Q: What is the target, and where is the binder meant to sit?

A: It is a bacterial addiction module killer protein. The modelled site is a largely helical surface, flanked by strands and loops. Every structure and binding outcome here is computed, and none comes from an assay.

Q: The target sequence is: MDKRVEVIEALDVYGNSPYQEWFDSLDAVTAARVVVYVERVIQGNHSNVAPIGAGLSEIKMDFGPGHRVYFGTRGKNLMILLGGSGKNGQSKAIASAKRLWKEYMATAKVSRKSK

The starting binder, a nanobody of 119 residues, is: EVQLVESGGGLVQPGGSLTLSCAASGFLSGIAVMAWYRQAPGKKRELVAGINRGNTDSYMDSVKGRFTISRDNAKNSVYLQMNSLRAEDTAVYYCAAYTYPDENWELYWGQGTLVTVSS

This is the structural model for those sequences.
């Protein structure tokens, strides 16, 4: 087993986390299950991971209406959560995740130092 | 980091009730979700109930109507009221917390508290 992957949430230009906003809209049982799927990926289990383009990936979740979590990586030890959705709205959510990724990469060198 | 301590487990007869407690300490403002899981001997750990920051409790179907999760923000504690207990509820019950965000994203587990439902 490789060492633990660090997980952070990308912030938009306003300082909000689109992943967190989506996550907070879930009921708590659903949210807890999402966490388990993310933890599987952290531990190296990519059986539910598929590419979505632009070097990004989604975690497909086999419960309820088919939730998705979108993420990117930096190096082998950093996973960056970009958002989530159900099957409905997946195309819009993927487009938003790609935009956020561009913003994250542009601001990542600044965001942790300026505050 | 967050530390979780469960309590309230014990032996109870079918149809009885117990209240489990989970006290959180450490960095408490970052906790997004607290949840109860359980693990019966020889089985996978399974989710039971959860409560998110400031609003909704929710339950897996197997415990709906019998279990209630609640939260006391002043004490940074979460509770699981278990009523109408059945033999199949016998398990070690674990409290879990998912923390947000500016420390590392983390899932924390307590040590567990044993609930035995037996005549």
């Amino acid at each position: 087993m490789d060492k633990r992957v660090e997980v952070i949430e990308a912030l938009d230009v306003y300082g909000n986390s689109p992943y967190q906003e989506w996550f907070d809209s879930l009921d708590a049982v659903t949210a807890a299950r999402v966490v388990v799927y993310v933890e599987r990926v952290i531990q190296g289990n990519h059986s539910n991971v598929a590419p979505i383009g632009a070097g990004l990936s989604e975690i497909k979740m086999d419960f309820g209406p088919g939730h998705r979590v979108y993420f990117g990586t930096r190096g082998k030890n950093l996973m960056i959560l970009l958002g989530g959705s159900g099957k409905n709205g997946q195309s819009k959510a993927i487009a938003s995740a790609k935009r956020l990724w561009k913003e994250y990469m542009a601001t990542a060198k600044v965001s942790r130092k300026s505050k | 980091e967050v530390q979780l301590v469960e309590s309230g487990g014990g032996l109870v007869q079918p149809g009885g009730s117990l209240t489990l407690s989970c006290a959180a300490s450490g960095f408490l403002s970052g906790i997004a979700v607290m949840a109860w899981y359980r693990q019966a001997p020889g089985k996978k750990r399974e989710l039971v109930a959860g409560i998110n920051r400031g609003n909704t409790d929710s339950y897996m179907d197997s415990v709906k109507g019998r279990f209630t999760i609640s939260r006391d923000n002043a004490k940074n504690s979460v509770y699981l009221q278990m009523n109408s207990l059945r033999a199949e509820d016998t398990a070690v019950y674990y409290c879990a917390a998912y923390t947000y965000p500016d420390e590392n994203w983390e899932l924390y587990w307590g040590q567990g508290t044993l609930v035995t439902v037996s005549s």

Numbering runs sequentially along each chain, with no antibody scheme. Each mutation is compared with the working design, the best so far. Explain what the first, S58R in CDR2, does to binding.

A: Binder Ser58 rests against target Asp27 and Val29 and hydrogen-bonds to the backbone of Ala28 and Val29. The mutation is predicted to impair binding severely, so serine stays. The variant has no reliable pose; arginine is probably too bulky so near the target backbone.

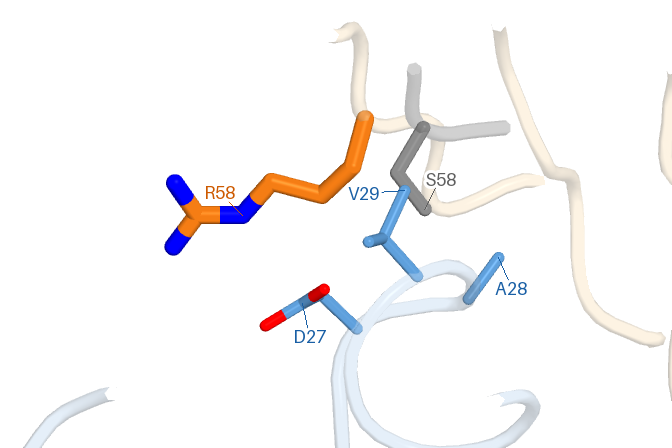
S58R beside target Asp27, Ala28 and Val29, with the old side chain gray, the new one orange and target residues blue. Only one of the repeated predictions is pictured each time, with dashes for its possible hydrogen bonds; only those that persist from model to model count as bonds in the text.

Q: In CDR3, Trp105 lies against target Val7, Val35, Val38 and Ile42. How does W105Y change affinity?

A: It probably lowers it, and tryptophan is kept. No dependable binding geometry emerges, but tyrosine's smaller, more polar ring may cover this hydrophobic patch less well.

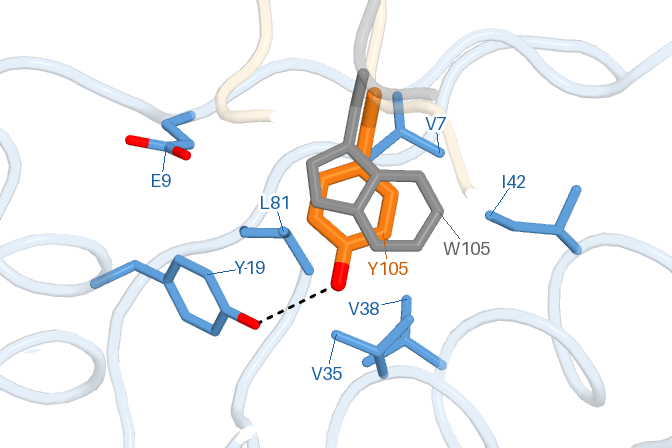
W105Y with target Val7, Val35, Val38 and Ile42.

Q: Tyr98, also in CDR3, contacts target Val35. What is the expected outcome of Y98L?

A: Binding is likely much impaired, so the mutation is dropped. The variant cannot be placed with confidence. Leucine is hydrophobic too, which suggests that tyrosine's shape, reach or hydroxyl matters.

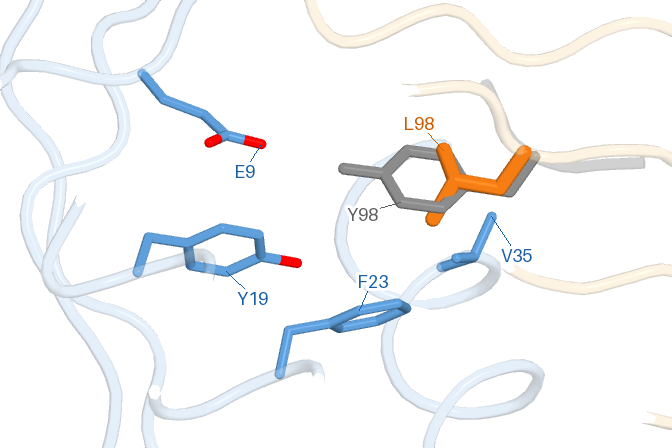
Y98L with target Glu9, Tyr19, Phe23 and Val35.

Q: Asn52 in CDR2 only grazes target Leu26 and Ala28. Would N52R make the binder better?

A: Probably, yes, and N52R joins the working design. Arg52 forms a salt bridge with target Asp24, hydrogen-bonds to the backbone of Phe23 and Leu26, and lies along Phe23, Asp24 and Ala28. Its length and positive tip seem to suit a helix end, where backbone carbonyls are exposed beside an acidic side chain.

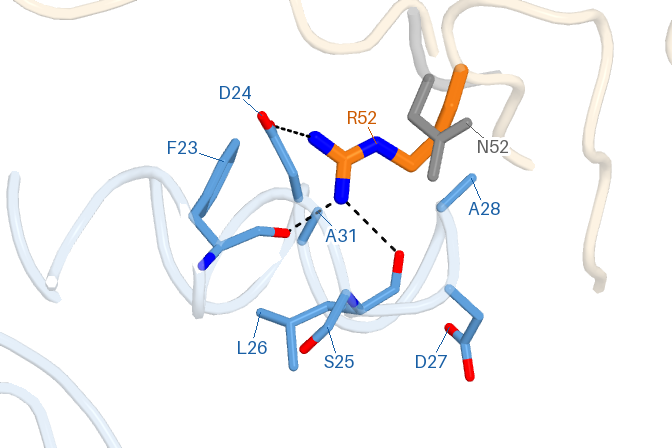
N52R with target Phe23, Asp24, Leu26 and Ala28.

Q: Val33 in CDR1 now touches target Phe23 and Ala32. Which binds more strongly, V33S or the working design?

A: The working design, by a wide predicted margin, so valine remains. The variant finds no convincing pose. A small polar serine presumably cannot replace valine's hydrophobic contact.

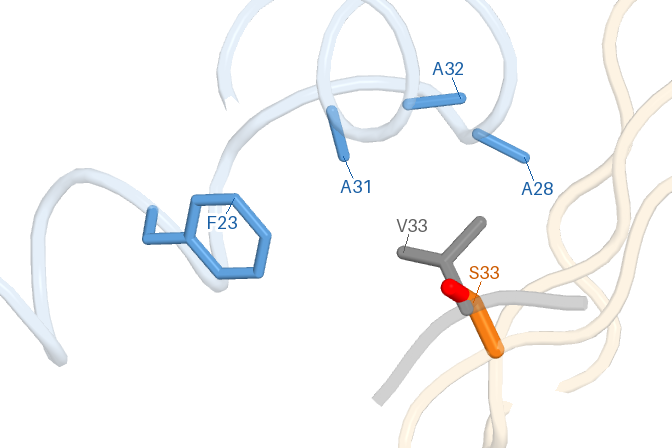
V33S laid onto the earlier design's pose, with target Phe23, Ala28, Ala31 and Ala32.

Q: Asn104 in CDR3 makes no consistent contact with the target. Does N104V outperform the working design?

A: No, it is predicted to underperform and is set aside. Valine makes no lasting contact either. Binder Trp105 gains target Leu81, while binder Arg52 loses its packing against target Phe23 and Asp24. Direct contacts at position 104 do not explain this; a branched valine might alter the loop's shape.

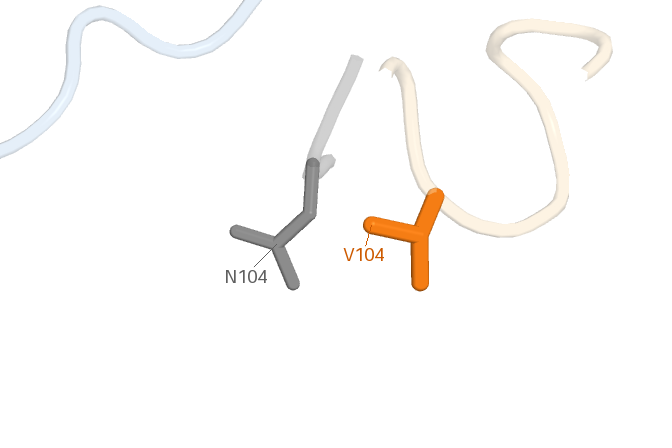
N104V, with no target residue near enough to draw.

Q: Binder Tyr98 now meets both Phe23 and Val35 of the target. Explain what Y98R does.

A: It is expected to impair binding greatly, and tyrosine stays. There is no trustworthy pose to inspect. With leucine also faring badly, the likeliest reading is that these nonpolar neighbours favor an aromatic ring over an aliphatic or charged chain.

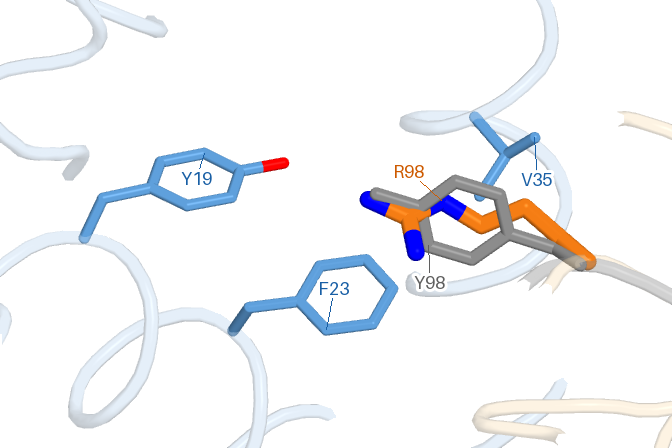
Y98R with target Tyr19, Phe23 and Val35.

Q: Pro101 in CDR3 sits against target Glu9. How does P101V change affinity?

A: It probably lowers it, so proline is retained. Valine has no stable contact, although binder Tyr100 now leans on target Glu9. Proline's ring restricts the backbone and may hold the loop in a useful shape.

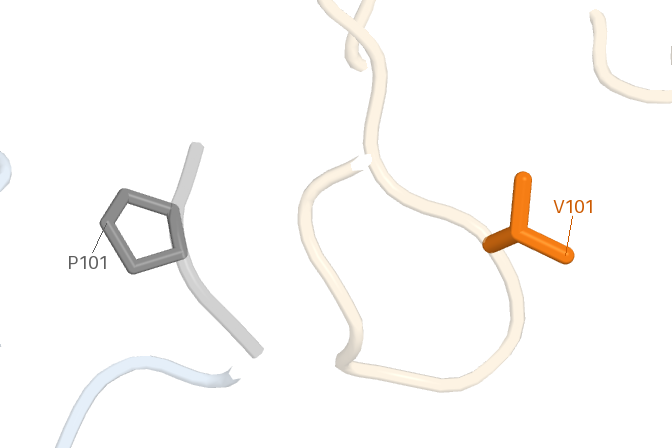
P101V, with the old binder laid onto the new pose and no target residue near enough to draw.

Q: This round applies W105Y with Arg52 present. Binder Trp105 touches target Val7, Val35, Val38, Glu39 and Ile42, and its backbone hydrogen-bonds to Arg4. What outcome is expected?

A: Binding is likely impaired, and the working design stands. Tyrosine hydrogen-bonds to target Tyr19 and keeps Val35 and Val38, but loses the rest. Binder Val33 trades target Phe23 for Ala28, and binder Ser58 gains a hydrogen bond to target Asp27. The new polar contacts apparently cannot repay the lost hydrophobic coverage.

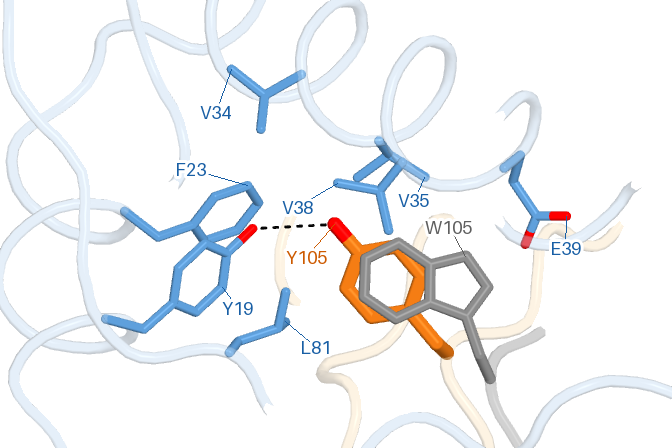
W105Y with target Tyr19, Val35, Val38 and Glu39.

Q: Binder Arg52 pairs with target Asp24 and bonds to the backbone of Phe23 and Leu26. Would R52H make the binder better?

A: Probably not; it looks worse, and arginine stays. Histidine still touches target Asp24 and Ala28 and bonds to the Leu26 backbone, and binder Trp105 gains target Leu81. However, the salt bridge and the contacts with target Phe23 disappear, plausibly because histidine is shorter and mostly neutral.

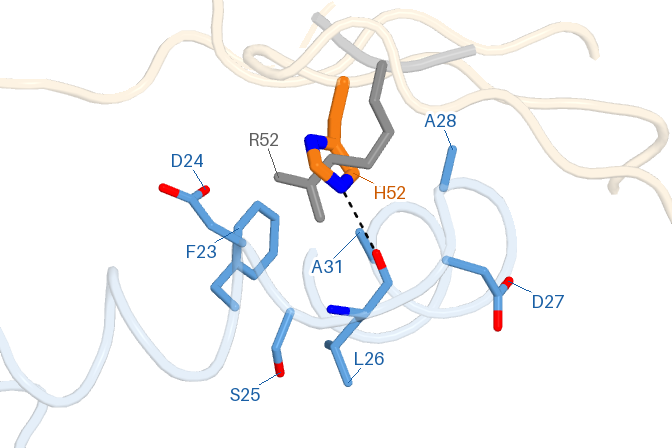
R52H with target Phe23, Asp24, Leu26 and Ala28.

Q: Binder Trp105 spans the target from Val7 on a strand to Val35, Val38, Glu39 and Ile42 on a helix. How does W105M rank against the working design?

A: The working design is predicted to bind more strongly and is kept. Methionine holds only target Val35, Val38 and Ile42. Elsewhere, binder Tyr98 swaps target Phe23 for Ala32, while binder Ser58 bonds to target Asp27 and binder Pro101 reaches target Leu81. A thin, flexible chain seems unable to cover what the broad indole ring does.

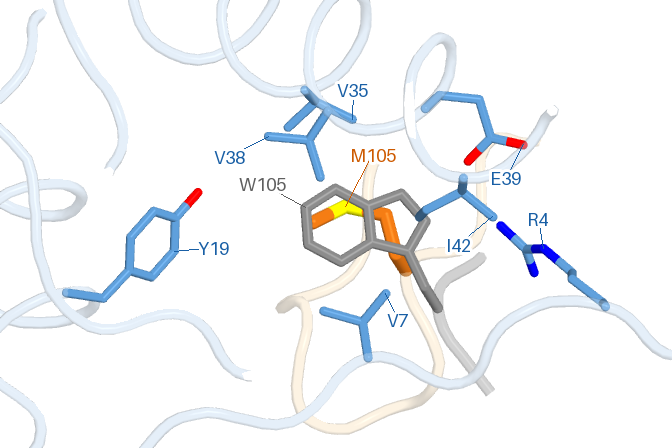
W105M with target Val7, Val35, Val38, Glu39 and Ile42.

Q: Binder Ser58 hydrogen-bonds to the target backbone at Ala28 and Val29. Does S58T outperform the working design?

A: No, it is predicted to fall far short, so serine remains. No credible pose results, although threonine keeps a hydroxyl. Together with S58R, this suggests a fit so close that even an added methyl group disrupts it.

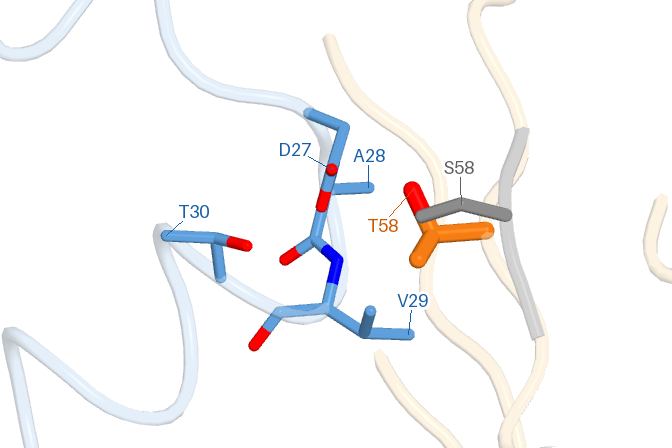
S58T laid onto the earlier design's pose, with target Asp27, Ala28, Val29 and Thr30.

Q: Explain what R52G does, given that binder Arg52 engages target Phe23, Asp24, Leu26 and Ala28.

A: It impairs predicted binding and is not carried forward. Glycine merely brushes target Ala28. Binder Ser58 gains a hydrogen bond to target Asp27, and binder Met60 meets target Arg33, but these apparently cannot replace arginine's salt bridge and backbone bonds.

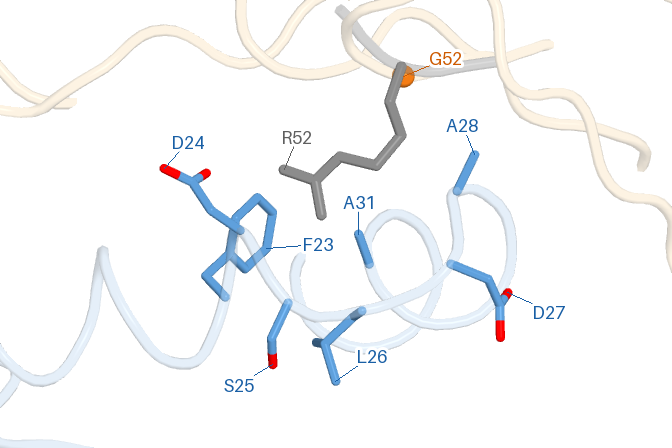
R52G with target Phe23, Asp24, Leu26 and Ala28.

Q: Tyr100 in CDR3 rests on target Gln20. How does Y100L change affinity?

A: It probably lowers it, leaving the working design as it is. Leucine scarcely reaches target Gln20. A shorter side chain with no hydrogen-bonding group seems a poor match for this polar area.

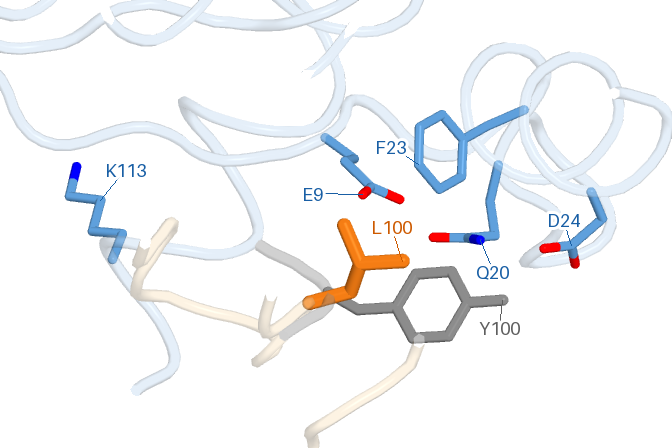
Y100L with target Glu9, Gln20, Phe23 and Asp24.

Q: Binder Trp105 covers the patch around target Val7, Val35, Val38 and Ile42. What is the expected outcome of W105L?

A: Binding is likely impaired, so tryptophan stays. Leucine retains target Val7, Val38 and Ile42, but loses Val35, Glu39 and the bond to Arg4. Binder Met60 also parts from target Val29, and binder Tyr98 from target Phe23. Like tyrosine and methionine, leucine appears too small for the whole patch.

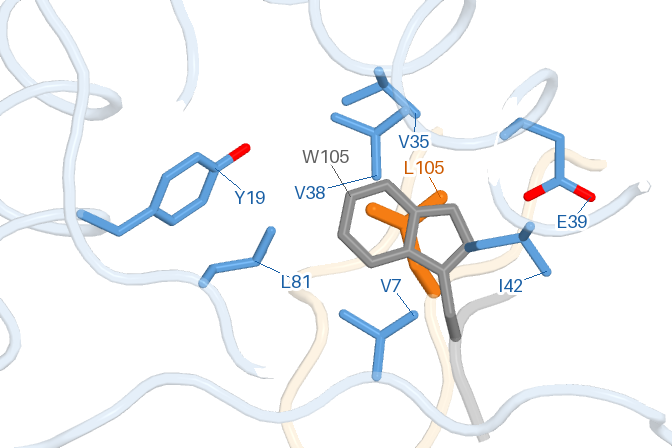
W105L with target Val7, Val35, Val38, Glu39 and Ile42.

Q: Ala32 in the binder's CDR1 makes only glancing contact with target Phe23. Would A32D make the binder better?

A: Probably, yes, and A32D joins N52R in the working design. The new aspartate lies near target Asp24, where like charges should repel, so its own contacts do not explain the gain. Binder Arg52 gains packing against target Ala31 and loses it against Asp24, while binder Trp105 picks up target Leu81. The benefit may be indirect.

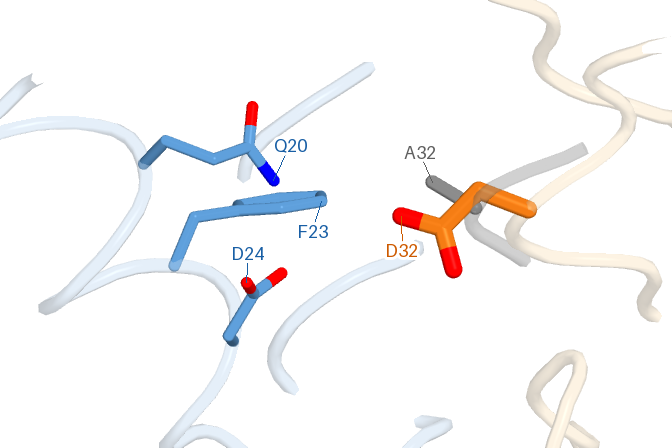
A32D with target Gln20, Phe23 and Asp24.

Q: Binder Tyr100 now both touches and hydrogen-bonds to target Gln20. Which binds more strongly, Y100R or the working design?

A: The variant appears stronger in the predictions, and Y100R is carried forward. Arg100 keeps those contacts and adds a salt bridge to target Glu9. Binder Glu103 and Trp105 form backbone-to-backbone hydrogen bonds with target Glu9 and Val7, respectively. Glu103 also meets target Leu11, while Trp105 leaves target Leu81. Arginine has the reach and polarity that leucine lacks, and its charge may draw CDR3 against the target strand.

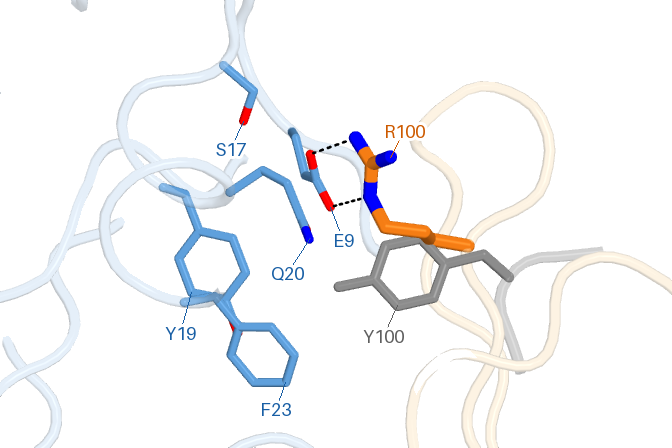
Y100R with target Glu9, Ser17, Tyr19, Gln20 and Phe23.

Q: Which design ranks best overall?

A: A32D+N52R+Y100R, which is predicted to bind far better than the start, with moderate confidence in its modelled interface. Its sequence is: EVQLVESGGGLVQPGGSLTLSCAASGFLSGIDVMAWYRQAPGKKRELVAGIRRGNTDSYMDSVKGRFTISRDNAKNSVYLQMNSLRAEDTAVYYCAAYTRPDENWELYWGQGTLVTVSS

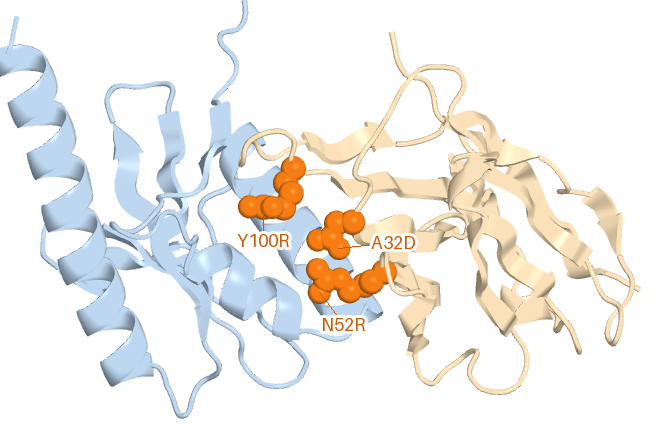
The whole final complex, with the target pale blue, the binder pale orange and the side chains of A32D+N52R+Y100R as orange spheres.

Q: What does this target want from a binder?

A: The predictions favor broad hydrophobic coverage: binder Trp105 across target Val7, Val35, Val38 and Ile42, an aromatic Tyr98 against target Phe23 and Val35, and a nonpolar Val33 against target Phe23 and Ala32. Binder Tyr37, Leu47, Met60, Leu107 and Trp109 extend the interface, though no round tests them.

They also favor long, positive side chains near the target's acids, with binder Arg52 reaching target Asp24 and the nearby backbone, and binder Arg100 reaching target Glu9 and Gln20. Binder position 58 does best as a small serine, bonded to the target backbone. The binder's Asp32, Pro101 and Asn104 are preferred too, for less certain reasons.

The changes to avoid most are enlarging binder Ser58, removing the ring at 98 and putting serine at 33, which bring the largest predicted losses. Smaller side chains at 52, 100 and 105 also look unfavorable.